# Designing a minibinder against a bacterial DUF669 protein

A tryptophan on a strand of the target, a bacterial DUF669 domain-containing protein, offers a broad ring for a binder to lie against. The site also includes nonpolar strand residues, a helix and loops with charged side chains.

Target sequence: MDLEQYGGLEVSQEDEQIAPGKYVMQYLEETEIRNDSGWIGCRMTFQIQGPKHQGRLVSGLFTVANPNSPKSVEIGKTELSALASSCGLTELKNTEQLKGIRFNGVVKINDNGYAELDPAYGKNFSRCEQGESILPKEEVAEPKPIEVDPLDSEEIPF

Starting binder, 76 residues: GDEDDEDDEDGEDDEDYRLYRRKNRRGRKLLYKYFDFKKGKITKEELKRDYDNVPPEYRDSPYFYELSDKAKKVLQ

At the start, binder helix 4 covers target W39, while helix 2 reaches from target K71 and I75 to N112 and Y114. Every structure and effect on binding here comes from computation, not experiment. Each trial mutates the best design so far; mutated residues are the binder's, and their contact partners are the target's.

## Helix 2 and its surroundings

Trial 1 makes D16E+F35Y in helix 2, where D16 rests against target K71 and F35 against P150 and L151. The variant is predicted to associate more readily than the starting design, and both mutations are kept. The new side chains have the same partners, while binder Y32 stops packing against target D149. Extra reach or the added hydroxyl may help, but the contacts do not say which.

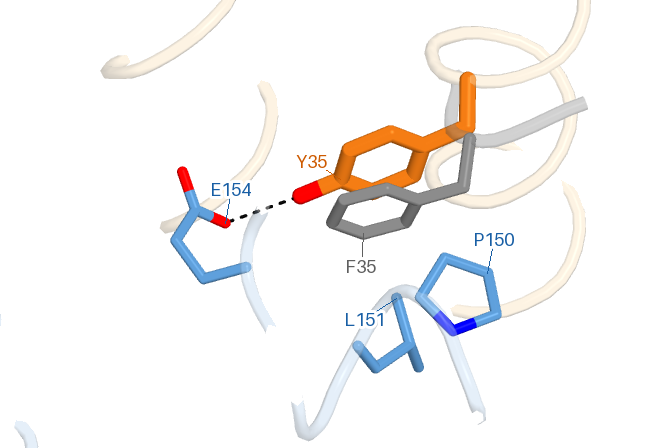
F35Y near target P150, L151 and E154, with the old side chain gray, the new one orange and target residues blue. The close-ups each come from a single predicted structure, whose polar contacts are dashed; the description keeps to bonds found in a majority of the models.

Trial 2 tests D14N+Y32H. Loop residue D14 forms a salt bridge with target K71; Y32, in helix 2, lies against N112, Y114, P150 and L151 and hydrogen-bonds to D149. The model returns impaired binding, so the pair is dropped. The variant cannot be placed reliably on the target, perhaps because asparagine lacks the charge or histidine covers less surface.

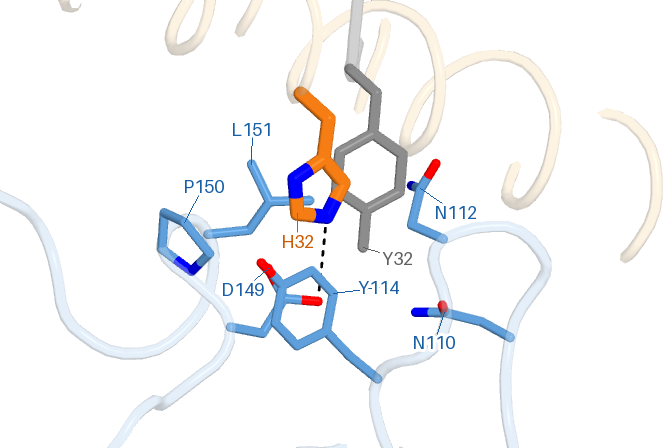
Y32H among target N110, N112, Y114 and D149.

Trial 3 is E12Y+Y63F. E12 in helix 1 pairs with target K123, and Y63 in helix 4 touches L61. What this produces is essentially unaltered predicted binding, and neither mutation is kept. Y12 hydrogen-bonds to target D118 and meets A120, while F63 touches L61 and L151. The new contacts may simply offset the lost salt bridge.

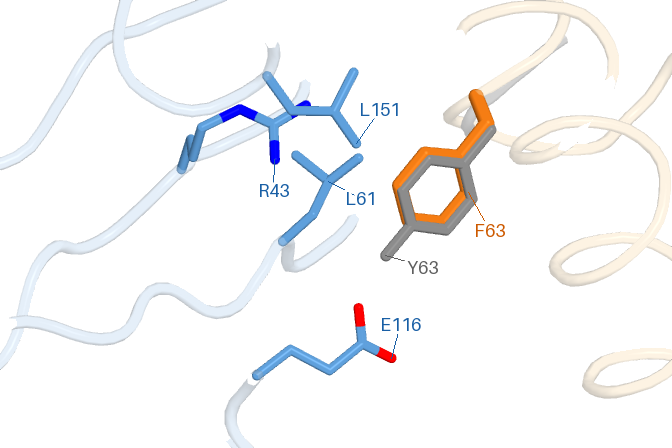
Y63F beside target R43, L61, E116 and L151.

## Around the target's D111–N112 loop

Trial 4 introduces R25I+D60P. R25 in helix 2 makes a salt bridge with target D111, and loop residue D60 grazes N66 and S69. The pair appears to impair modelled binding severely and is discarded. No dependable complex emerges. Isoleucine cannot pair with a carboxylate and proline restricts the backbone, so either could be responsible.

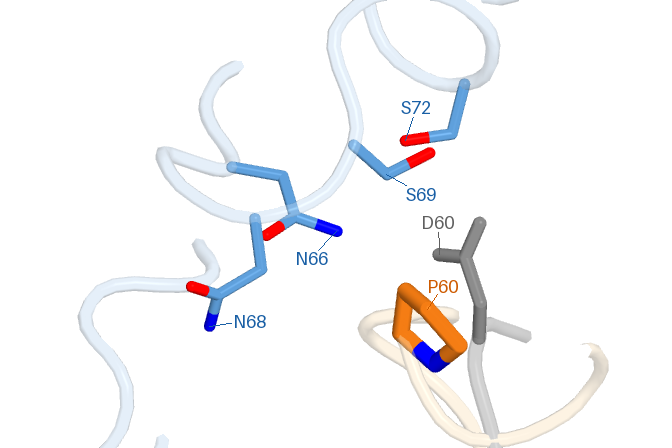
D60P overlaid on the earlier pose, near target N66, N68 and S69.

Trial 5 makes K29R+K73D. K29 in helix 2 only brushes target D111 and N112; K73 in helix 4 has no lasting partner. This variant is predicted to associate far more readily and becomes the best design so far. R29 forms a salt bridge with D111 and a backbone hydrogen bond with N112. Binder R28, Y32 and E66 gain packing against target N110, E116 and L61 respectively, while Y35 leaves L151. Arginine's broad charged group plausibly suits this polar loop, though K73D may contribute too.

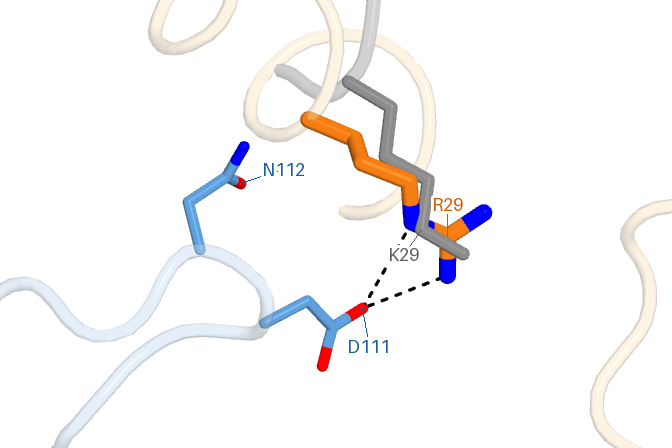
K29R facing target D111 and N112.

Trial 6 tests E16D+Y32N, where E16 touches target K71 and Y32 sits against N112, Y114 and E116, hydrogen-bonding to the last. The model gives greatly impaired binding, and the pair is dropped. The binder's position becomes uncertain. Both side chains shrink, and asparagine probably cannot fill the space of a tyrosine ring.

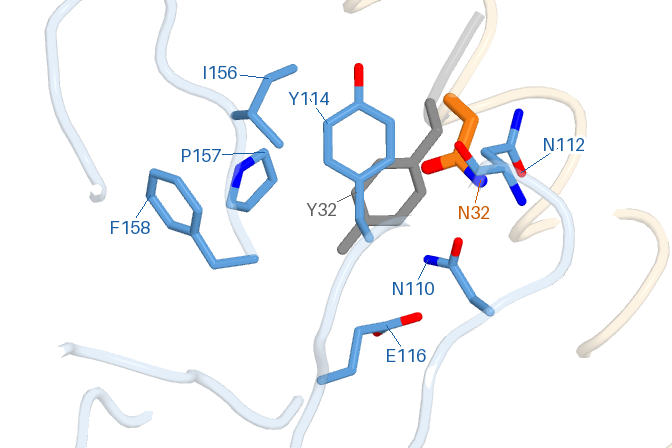
Y32N overlaid on the earlier pose, among target N110, N112, Y114 and E116.

## Along binder helices 2 and 4

Trial 7 combines L30A+K38L+K70L, the first two in helix 2 and the third in helix 4, none in regular contact with the target. The computed result is tighter binding, and all three are carried forward. The new residues also lack steady partners, and binder R28 loses its packing against target N110. Contacts do not explain the gain; an effect on the binder's own helices is possible.

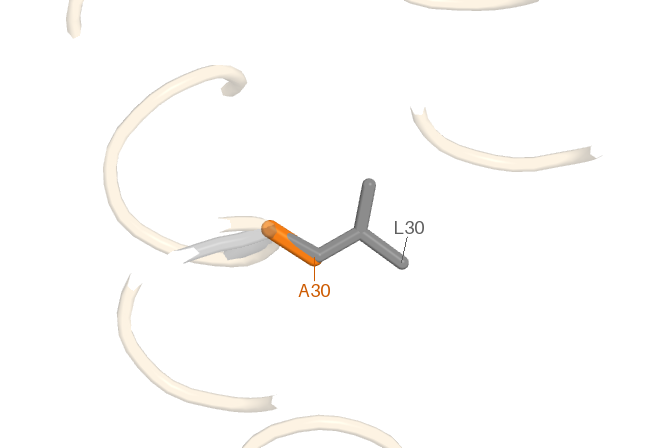
L30A, with no target residue close enough to draw.

Trial 8 is Y17F+D69K. Y17 in helix 2 lies against target I75 and Y121, and D69 in helix 4 against I33. These mutations appear to weaken predicted binding sharply and are not kept. The model finds no convincing placement. The tyrosine hydroxyl may matter, or the charge reversal may disturb helix 4.

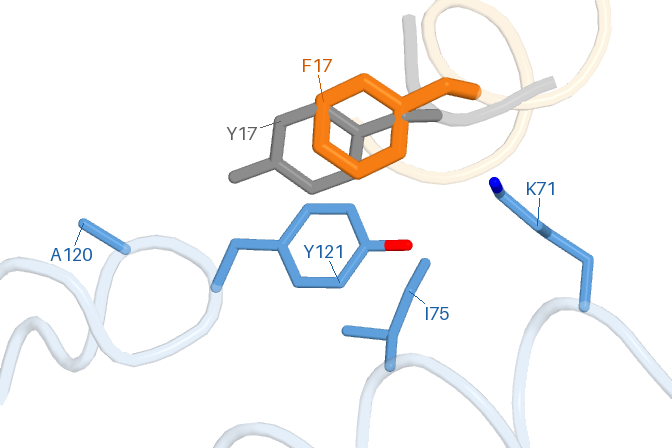
Y17F overlaid on the earlier pose, near target I75 and Y121.

Trial 9 makes D14S+Y17M+Y65R. D14 pairs with target K71, Y17 covers I75 and Y121, and Y65 in helix 4 rests on N35 and W39. The variant is expected to associate much less readily than the best design so far and is set aside. Its bound arrangement is unresolved. Losing a salt bridge and two rings at once could loosen several parts of the interface.

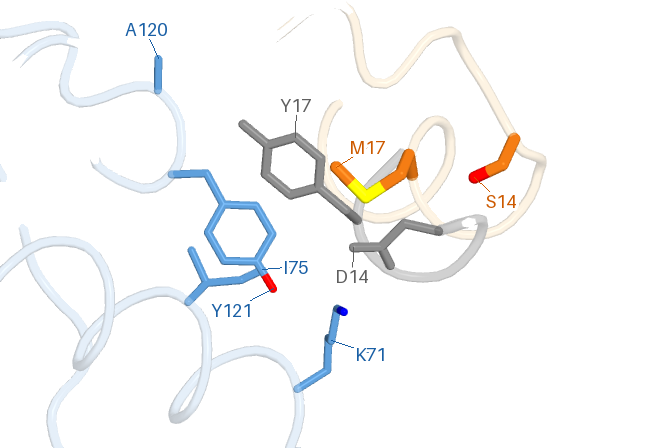
D14S+Y17M overlaid on the earlier pose, near target K71, I75 and Y121.

Trial 10 tests Y20R+D60A. Y20 in helix 2 leans on target S72 and I75, while D60 just reaches N66. Modelling reports heavily impaired binding, and the pair is discarded. There is no trustworthy structure to inspect, but flexible, charged arginine may be a poor substitute for a ring against isoleucine, especially near target K71.

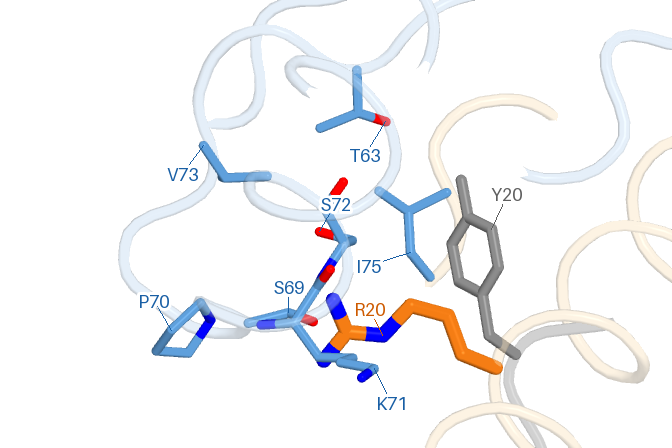
Y20R overlaid on the earlier pose, beside target K71, S72 and I75.

Trial 11 changes neighbours in helix 4 with Y65G+E66D. Y65 contacts target N35 and W39; E66 touches I33 and forms a salt bridge with R43. What follows is far weaker predicted binding, so neither is kept. The docking is uncertain. Glycine removes the ring and tends to destabilize helices, and aspartate may fall short of R43.

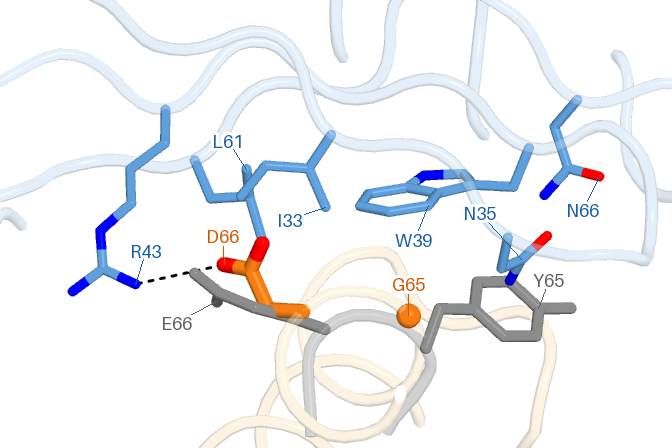
Y65G+E66D with target I33, N35, W39 and R43.

Trial 12 introduces Y17W+Y32K. Y17 meets target I75 and Y121, and Y32 nestles among N110, N112, Y114 and E116. The pair appears to reduce computed binding greatly and is dropped. No clear binding mode remains. Tryptophan may be too bulky, and lysine lacks tyrosine's flat surface even though its charge could complement target E116.

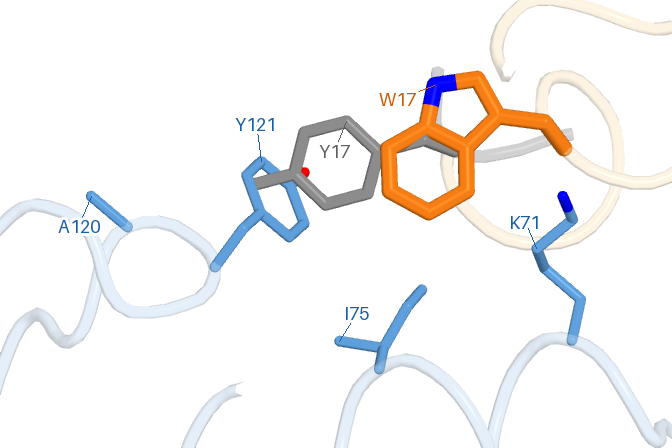
Y17W beside target K71, I75, A120 and Y121.

Trial 13 is Y32L+K41R. Y32 has those same partners, and loop residue K41 has no persistent target contact. The variant is predicted to associate far less readily and is not retained. Its placement is unreliable. Position 32 is the likelier cause, which suggests that hydrophobicity alone does not replace tyrosine there.

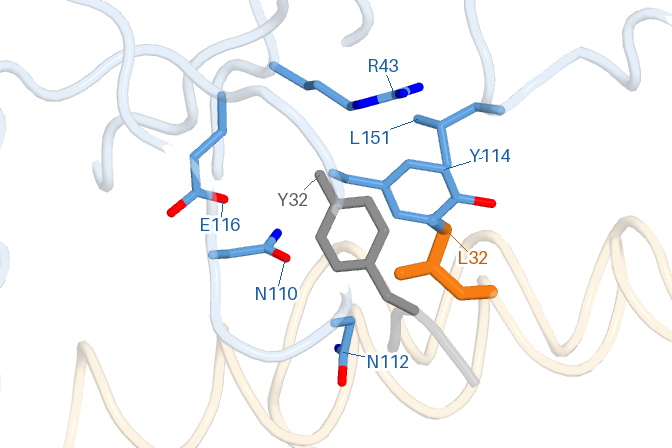
Y32L among target N110, N112, Y114 and E116.

Trial 14 exchanges rings with Y20H+Y65W. Y20 touches target S72 and I75, and Y65 touches N35 and W39. The model indicates strongly impaired binding, leaving the best design so far unchanged. With no well-defined complex, the reason is a guess: at least one position may need tyrosine's particular size or hydroxyl.

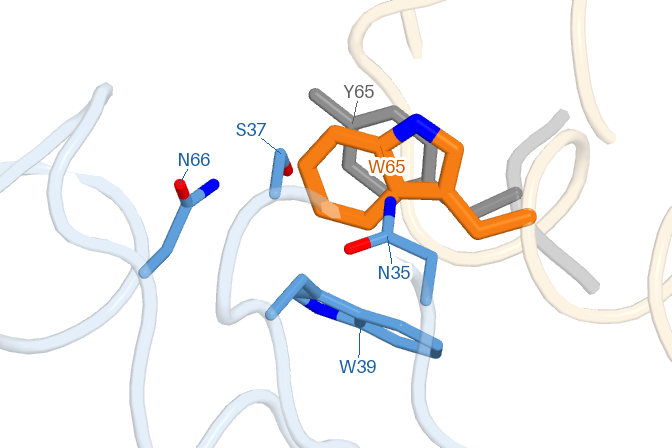
Y65W near target N35, S37, W39 and N66.

## The interface rim and the target's K71 helix

Trial 15 makes E6D+L31I. E6 in helix 1 has no steady partner, and L31 in helix 2 lightly touches target R43. The mutations yield much weaker modelled binding and are dropped. The binder has no assured position, which such slight contacts do not explain. Isoleucine's branching near the backbone might disturb helix 2.

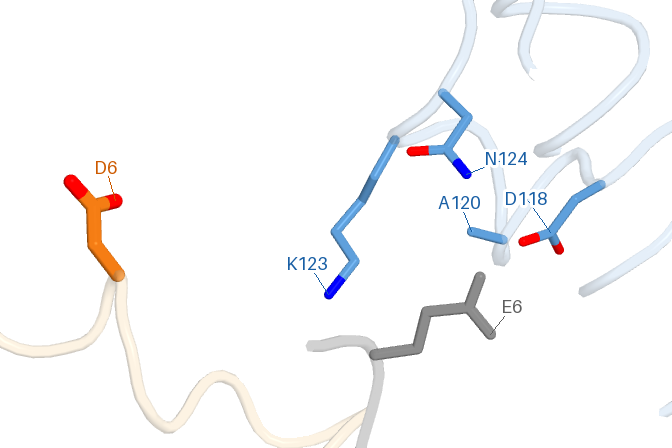
E6D overlaid on the earlier pose, near target D118, A120 and K123.

Trial 16 tests Y17M+Y63F, with Y17 against target I75 and Y121 and Y63 against L61. The pair appears to impair predicted binding and is not kept. Both replacements hold the same partners, but the binder shifts on the target. Since Y63F was part of a neutral pair in trial 3, losing the ring at 17 is the more probable cause.

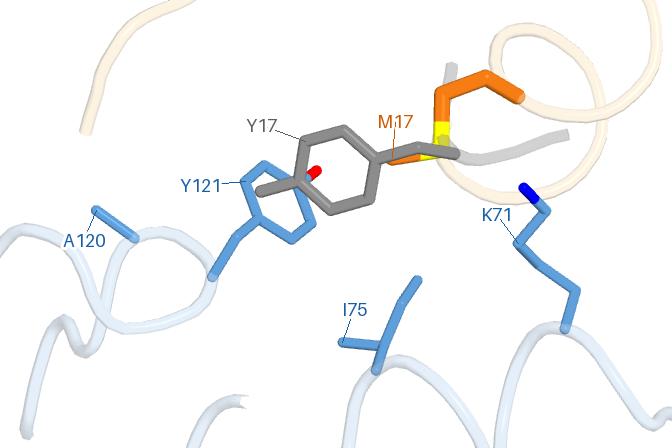
Y17M beside target K71, I75, A120 and Y121.

Trial 17 is E16A+K41E. E16 lies along target K71, while K41 has no regular partner. The variant is computed to associate far less readily and is discarded. No reliable arrangement is found. Alanine may lose both packing and attraction to K71, though the charge reversal at 41 could also matter.

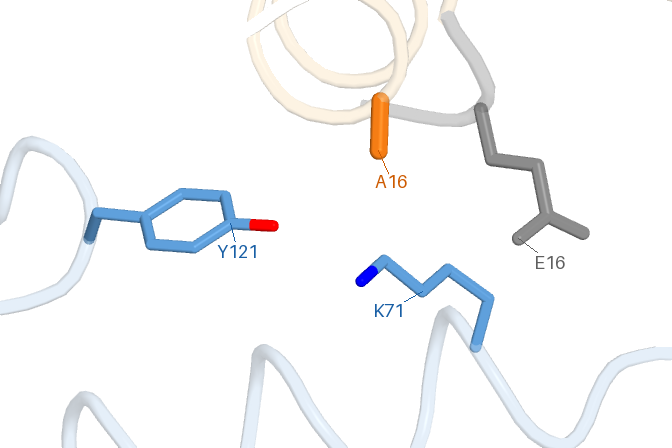
E16A near target K71 and Y121.

Trial 18 makes E16D+K33I in helix 2, where E16 contacts target K71 and K33 skims N112. The model predicts severely impaired binding, and the pair is dropped. The complex is again poorly defined. A preference for glutamate's reach would fit trials 1, 6 and 17, but position 16 never changes alone, and the starting design docks with aspartate there.

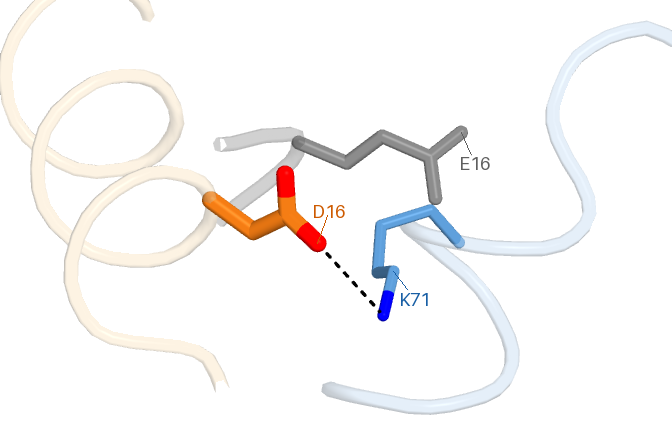
E16D facing target K71.

## The whole interface

The best design overall comes from trial 7. It carries D16E+K29R+L30A+F35Y+K38L+K70L+K73D and is predicted to bind far better than the start, with a confidently modelled interface.

Final binder: GDEDDEDDEDGEDDEEYRLYRRKNRRGRRALYKYYDFLKGKITKEELKRDYDNVPPEYRDSPYFYELSDLAKDVLQ

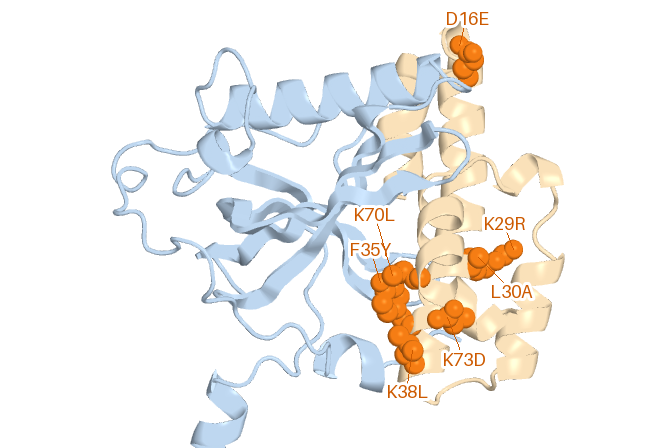
The final complex, with the target pale blue, the binder pale orange and side chains that differ from the start as orange spheres.

The predictions favor binder tyrosines spread across the site: Y17 and Y20 against the target's I75 helix, Y32 among N110, N112, Y114 and E116, and Y65 on N35 and W39. Binder P62 and Y63 cover target L61, while Y35, D36 and K39 gather around target Y114.

Around these rings, they favor complementary charges. Acidic binder D14 and E16 face target K71, D10 pairs with K123, and E66 with R43. Binder arginines suit the acidic, polar stretch, with R25 on target D111 and R28 on E116. R29 keeps its backbone hydrogen bond to target N112 in the final model, though not its salt bridge.

The predictions argue against replacing those four tyrosines, even with other rings, against shortening or neutralizing the acids at 14, 16 and 66, and against removing R25. Because every trial changes several residues, each preference is an inference, best supported at Y17 and Y32, where every variant carrying a replacement has weaker predicted binding.